# A nanobody against a bacterial transcriptional antiterminator

The starting design is a 116-residue nanobody that sits mainly against a helical face of its target, a bacterial transcriptional antiterminator.

Target sequence: MNTYQPLNCDLYDYLEIACMHGYRLQVELVDGPGFVARALDTHTAASKEEFLVLQTDEGRQDVRLDRLLAITPLDPGASFGRVELAGRVCSI

Starting nanobody: QLQLVESGGGLVQAGGSMRLSCAASGSSRLRALGWHRQAPGKQRELVAAIARTLTSIDDSVKGRFTISRDNTKNTVYLQMNSLKVEDTAVYYCARMDRGYGRYRYWGQGTQVTVSS

This is the structural model for those sequences.
């Protein structure tokens, strides 16, 4: 059984801001090919696992946050650029 | 169920200031919220958003509006300074609904009228 490790910092804020704007994101995964999807929401399961809820051309996908390598908003005028989520120690 | 209550609107002269409040209930944790406005004849637009620590301010109001939160009161504030007539609108606070992201919980809105 894989133990989920939650995001340990303000990196979660980028996910929530992306969802508020409804950005289209280039999504990079630690364990698979990247894809483009629109940010819909964040969700915390009863297991305390956290997910990014995404809309792709093929339907809705929920991605557990520890599978995210990076996100990059594609919308013009987006409030942030590429953000690495995996491999970063939240410190500051 | 989540409820959002806006307050603080009213009439103000151009150049003046006003603070709007958005009180959220039904949760012990305040998630990301956004302030939107709808001017007469225009579509509703996001002017500011706040997550736990990160904020986003639309370029059209940057330097004049600030957004903040008080977690002990589950309240988000929009401080509006140097108000202009074009800021006249109904201001709504909103939170993303679970699902497809195009459904939000909305308050009833609070009217802000800026006179010259």
């Amino acid at each position: 059984m894989n133990t989920y490790q939650p995001l340990n910092c303000d990196l979660y804020d980028y996910l929530e801001i992306a969802c508020m704007h409804g950005y289209r994101l280039q999504v990079e995964l630690v364990d698979g090919p990247g894809f483009v999807a629109r940010a819909l929401d964040t969700h915390t399961a009863a297991s305390k696992e956290e997910f990014l809820v995404l809309q792709t051309d093929e339907g809705r996908q929920d991605v557990r946050l520890d599978r995210l390598l990076a996100i990059t908003p594609l919308d013009p005028g987006a409030s942030f650029g590429r953000v690495e989520l995996a491999g970063r120690v939240c410190s500051i | 169920q989540l409820q959002l209550v806006e307050s603080g609107g009213g009439l103000v002269q151009a150049g003046g200031s006003m603070r709007l409040s958005c009180a959220a209930s039904g949760s012990s944790r305040l998630r990301a919220l956004g302030w939107h406005r709808q001017a007469p004849g225009k579509q509703r637009e996001l002017v500011a958003a706040i997550a736990r620590t990160l904020t986003s301010i639309d370029d059209s109001v940057k330097g004049r509006f600030t957004i903040s939160r008080d977690n002990t009161k589950n309240t988000v504030y929009l401080q509006m300074n140097s108000l202009k007539v074009e800021d006249t609108a109904v201001y709504y606070c909103a939170r993303m609904d679970r699902g497809y992201g195009r459904y939000r919980y909305w308050g009833q809105g609070t009217q802000v009228t800026v006179s010259s």

Numbering runs sequentially along each chain and follows no antibody convention. Every structure and binding effect described here is a computational prediction, not a measurement.

The binder's CDR2 loop gathers around target D13, which hydrogen-bonds to the backbone of binder R52, T53 and L54. Binder R52 also forms a salt bridge with target D10, while binder A51 and L54 lie against target I17. Nearby, target M20 meets binder A32, L46, M96 and R104.

Each variant is built from and compared with the parent sequence, meaning the best design so far, and replaces it only if predicted to bind better.

## CDR1 and CDR2 around target D13 and D41

In silico, the R31H/L54W variant's affinity declines relative to the starting design. Binder R31 originally forms a salt bridge with target D41 and a hydrogen bond to target T42, and binder L54 nestles against target D13, Y14 and I17. The variant cannot be placed reliably. Histidine may be too short and too weakly charged, or tryptophan too large.

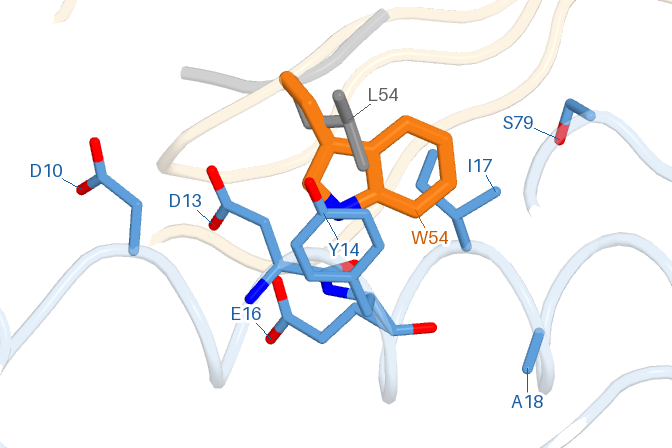
L54W is overlaid on the parent pose near target D13, Y14 and I17, with the old side chain gray, the new one orange and target residues blue. These views use one predicted model apiece and draw its polar contacts as dashes; a bond that most other predictions lack is treated as absent in the text.

With A51I, the modelled complex seems more loosely bound. The methyl group of binder A51 fits against target D13 and I17, whereas isoleucine yields no dependable pose. There is probably little room for a branched side chain here.

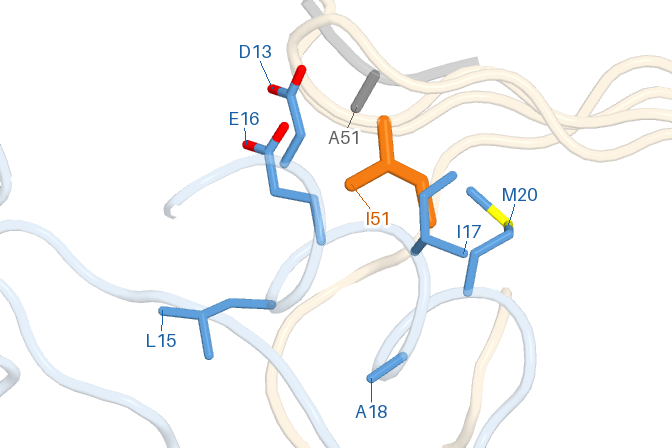
A51I is overlaid on the parent pose beside target D13, E16 and I17.

The predicted effect of R31I/L54I on binding is a reduction. Isoleucine at binder position 31 cannot reproduce arginine's polar contacts with target D41 and T42, and at position 54 it moves the side-chain branch closer to the backbone. Either could matter, and the variant's placement is uncertain.

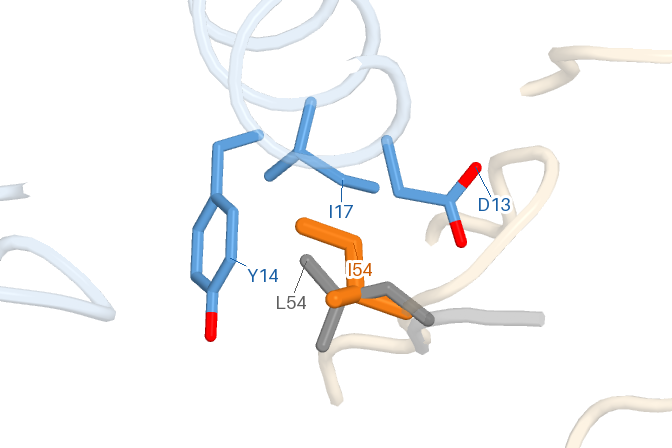
L54I is superimposed on the parent pose with target D13, Y14 and I17.

For R52G/D97E, predicted affinity is essentially unaltered, so neither substitution is kept. Binder G52 retains the backbone hydrogen bond to target D13 but loses arginine's links to target C9 and D10. Binder D97 only grazes target D41, and E97 has no stable partner.

Elsewhere, binder R31 gives up target T42 and gains a salt bridge with target D13, while binder T53 loses its bonds to that aspartate. Binder R98 gains a salt bridge with target E50 and a hydrogen bond to the backbone of target L7. These gains may offset the losses.

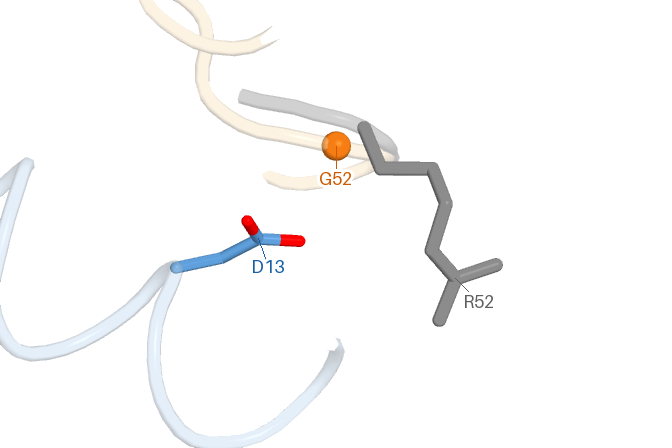
R52G is shown beside target D13, with the parent laid onto the variant's pose.

Binding of the A51F variant is predicted to be severely impaired. Alanine's close fit against target D13 and I17 gives way to an unresolved pose. Phenylalanine is larger than isoleucine and fares worse, which supports a size limit at this position.

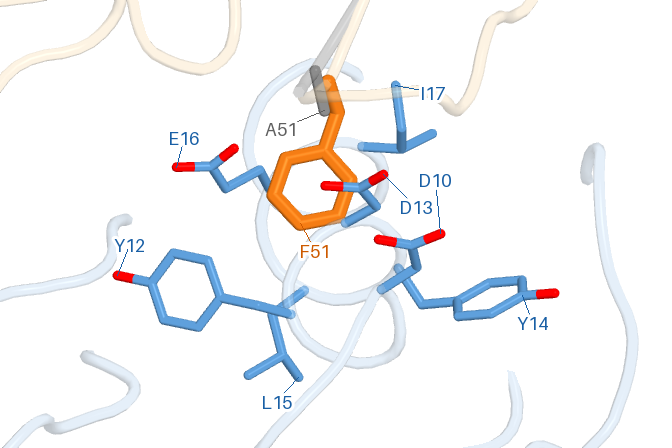
A51F is overlaid on the parent pose among target D13, Y14, E16 and I17.

The T53D/L54R variant's computed affinity falls below that of the parent sequence. Binder T53 hydrogen-bonds to target D10 and D13, so aspartate there would face like charges. Arginine at binder position 54 would bring a charge to the nonpolar contact with target Y14 and I17. Both explanations are plausible, but no reliable pose distinguishes them.

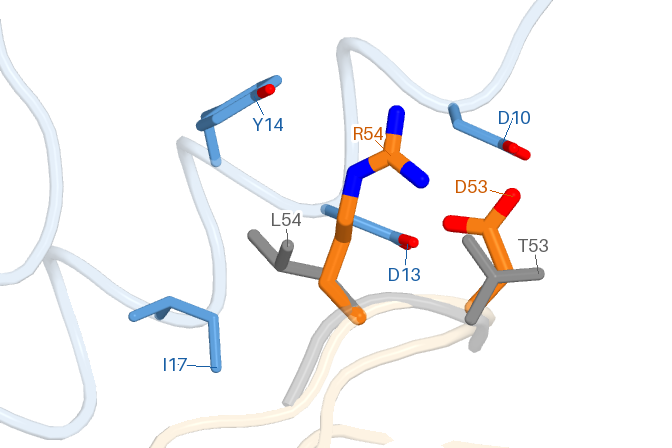
T53D/L54R is superimposed on the parent pose with target D10, D13, Y14 and I17.

With A51E/R98K, the modelled complex seems far more loosely bound. Its geometry is uncertain, but in the parent sequence binder R98 only brushes target D41 and H43, whereas binder A51 sits directly against target D13. A larger, acidic residue at position 51 is the likelier cause, though it is not tested alone.

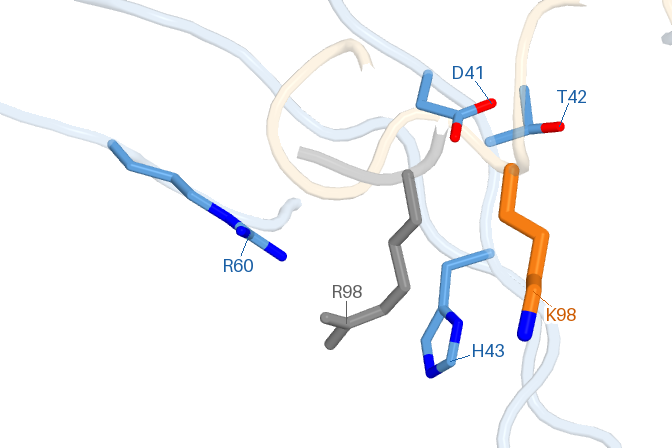
R98K is overlaid on the parent pose near target D41, T42, H43 and R60.

## The surface around target M20 and H21

The predicted effect of A49R on binding is a large reduction. Binder A49 lies at the edge of contact with target I17 and M20, and the variant finds no convincing pose. Even a light contact may mark a space too cramped or too nonpolar for arginine.

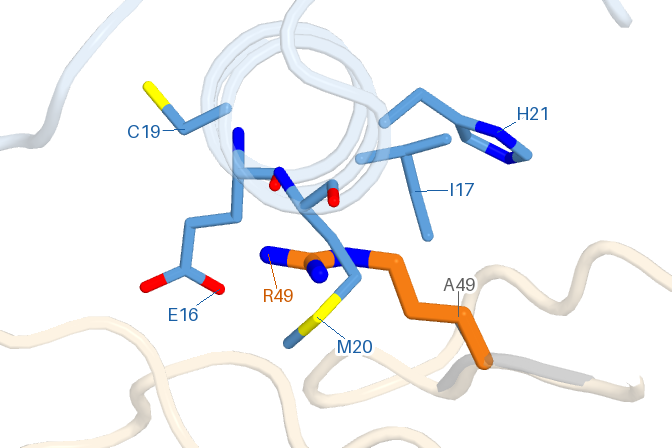
A49R is superimposed on the parent pose beside target I17, M20 and H21.

For S56R, predicted affinity is compromised. Binder S56 hydrogen-bonds to target H21, and a long, charged arginine may be unable to replace that short-range interaction. Its own contacts cannot be assigned with confidence.

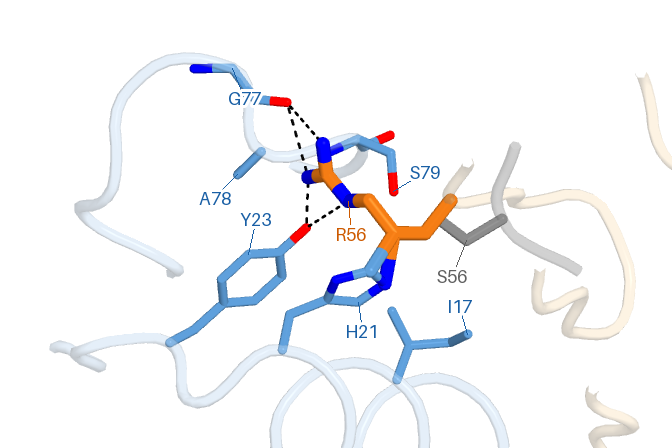
S56R is shown with target I17, H21, Y23 and S79.

Binding of the G34D/Y100F variant is predicted to be greatly impaired. In the parent sequence, binder G34 just reaches target M20 and binder Y100 has no lasting contact. Crowding a carboxylate against methionine could be costly, but the paired substitutions and an uncertain pose leave the cause open.

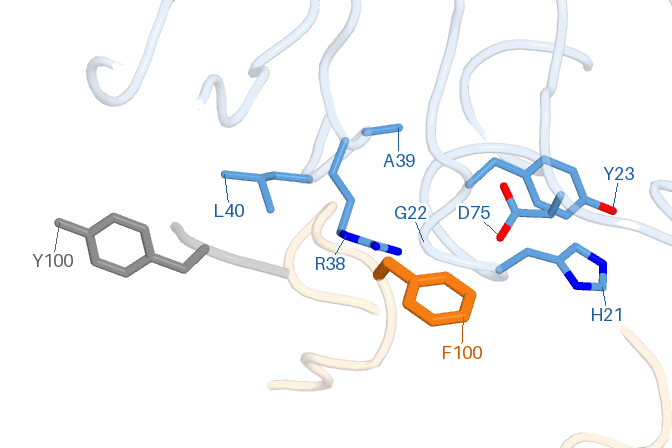
Y100F is overlaid on the parent pose near target G22, Y23, R38 and L40.

## The CDR3 edge and the CDR2 side chains

In silico, the G99Y/G101F variant's affinity declines relative to the parent sequence. Binder G99 skims target D41, binder G101 has no steady partner, and the variant has no well-defined placement. The contacts explain little, although the glycines may permit a loop shape that aromatic residues disfavor.

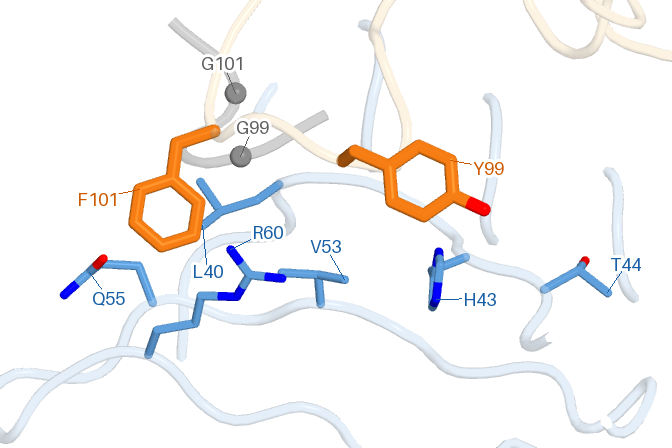
G99Y/G101F is superimposed on the parent pose near target L40, H43, V53 and R60.

With L54I/S56R, the modelled complex seems less tightly bound. The substitutions alter side chains that meet target I17 and H21, and no trustworthy pose emerges. Because S56R is unfavorable alone, this result does not establish whether L54I carries a cost of its own.

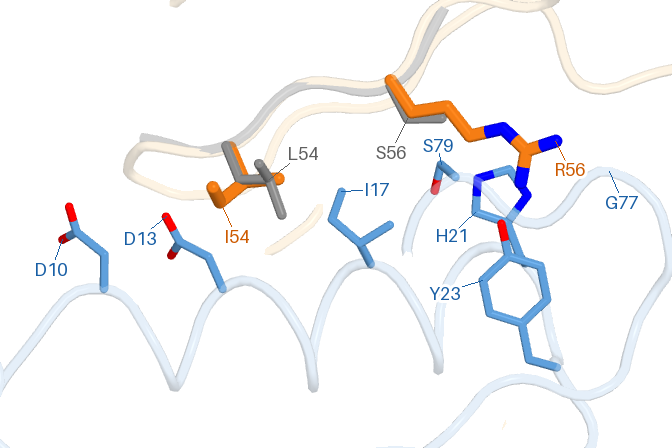
L54I/S56R is overlaid on the parent pose with target D13, I17, H21 and S79.

The predicted effect of T53K on binding is an improvement. Binder K53 keeps the backbone hydrogen bond to target D13 but loses threonine's side-chain bonds to target D10 and D13. Direct contacts therefore do not explain the gain, which may come from longer-range attraction between lysine and this acidic patch. T53K is carried forward into the parent sequence.

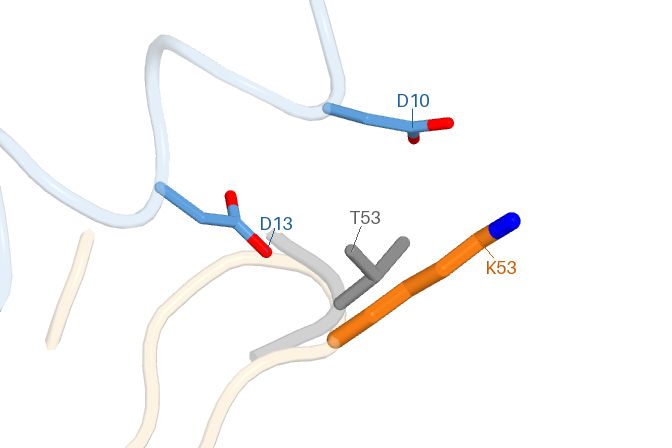
T53K is shown beside target D10 and D13.

For S56D, predicted affinity is reduced. Like serine, binder D56 hydrogen-bonds to target H21, and it adds a hydrogen bond to target S79 while its packing shifts from target H21 to I17. The cost of partly stripping water from a carboxylate may outweigh the added bond. Serine stays.

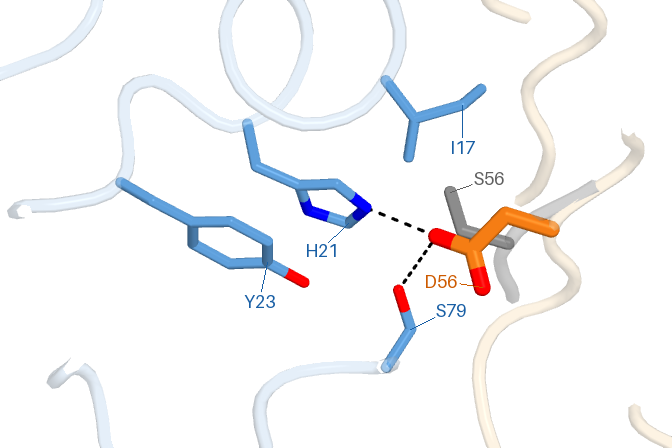
S56D is shown with target I17, H21, Y23 and S79.

Binding of the G101Y variant is predicted to be about unchanged. Binder G101 now lightly touches target L40, while tyrosine makes no persistent contact. The ring apparently adds nothing to the interface, and glycine is retained.

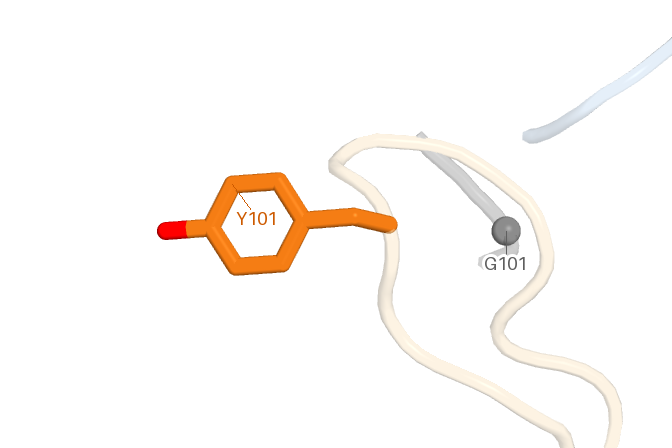
G101Y is shown with the parent laid onto the variant's pose and no target residue close enough to draw.

## CDR3 against target C19 and M20

The M96L/R104F variant's computed affinity improves over the parent sequence. Binder L96 keeps methionine's packing against target C19 and M20 but no longer reaches target D41. Binder F104 rests on target M20, as arginine does, but cannot hydrogen-bond to the backbone of target C19 and M20. Binder R102 takes over those bonds and also contacts target G22.

This division of labor may suit the site, with nonpolar groups covering the target methionine while arginine satisfies the backbone. Neither substitution can be credited alone, and both enter the parent sequence.

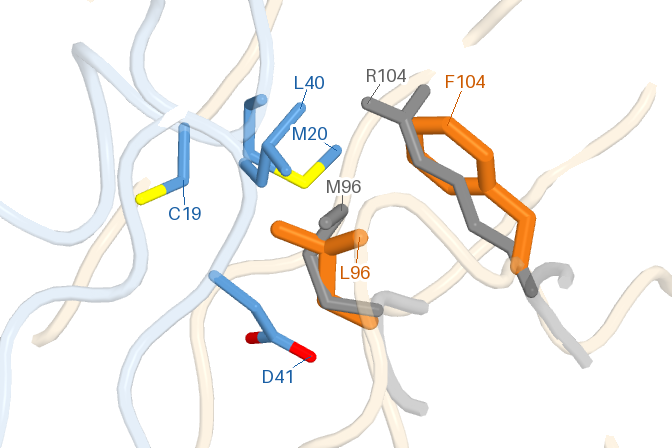
M96L/R104F is shown with target C19, M20, L40 and D41.

With K53T/L96M, the modelled complex seems more loosely bound. The restored binder T53 regains a side-chain hydrogen bond to target D13, but binder M96 meets target M20 without reaching C19. Binder R102 also loses its bond to the backbone of target C19, and binder R52 its packing against target C9. The result agrees with the earlier benefit of lysine without isolating the role of leucine, and both reversions are discarded.

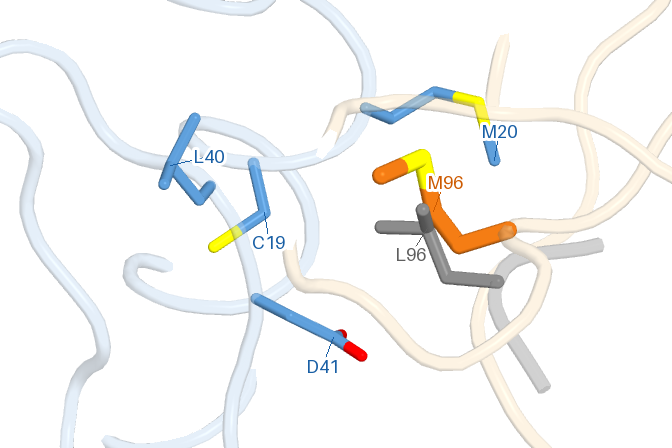
L96M is shown with target C19, M20, L40 and D41.

## The interface as a whole

The best design overall carries T53K/M96L/R104F. It is predicted to bind far better than the starting design, with moderate confidence in the modelled interface.

Final nanobody: QLQLVESGGGLVQAGGSMRLSCAASGSSRLRALGWHRQAPGKQRELVAAIARKLTSIDDSVKGRFTISRDNTKNTVYLQMNSLKVEDTAVYYCARLDRGYGRYFYWGQGTQVTVSS

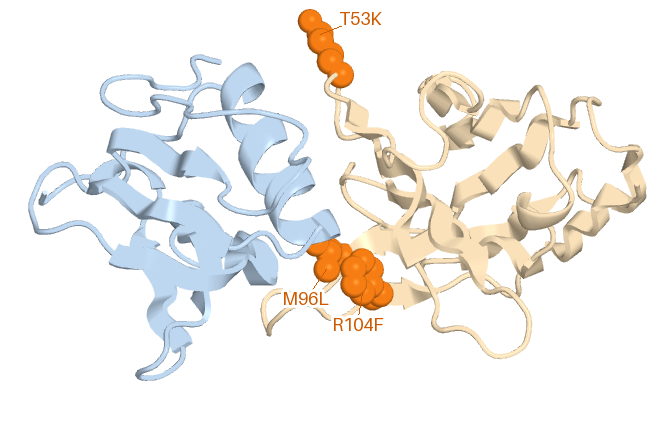
The final complex is shown with the target pale blue, the binder pale orange and the T53K/M96L/R104F side chains as orange spheres.

At the acidic patch of target D10 and D13, the predictions favor backbone hydrogen bonds from binder positions 52 to 54 and a lysine at 53. Binder R52 pairs with target D10, though it may be dispensable when other contacts compensate. Binder R31 supplies another positive charge, forming salt bridges with target E16 and D41.

Around target I17 and H21, they favor compact binder residues: alanine at 49 and 51 and a neutral serine at 56, alongside the nonpolar L54. Around target M20, they favor a hydrophobic cover of binder A32, L46, L96 and F104, with binder R102 bonding to the target backbone.

The changes they most clearly disfavor in the binder are bulk at 51, arginine at 49 and either charge tested at 56. Acidic residues at 34, 51 and 53 and replacements of R31 or L54 also look risky, although that evidence comes only from paired substitutions.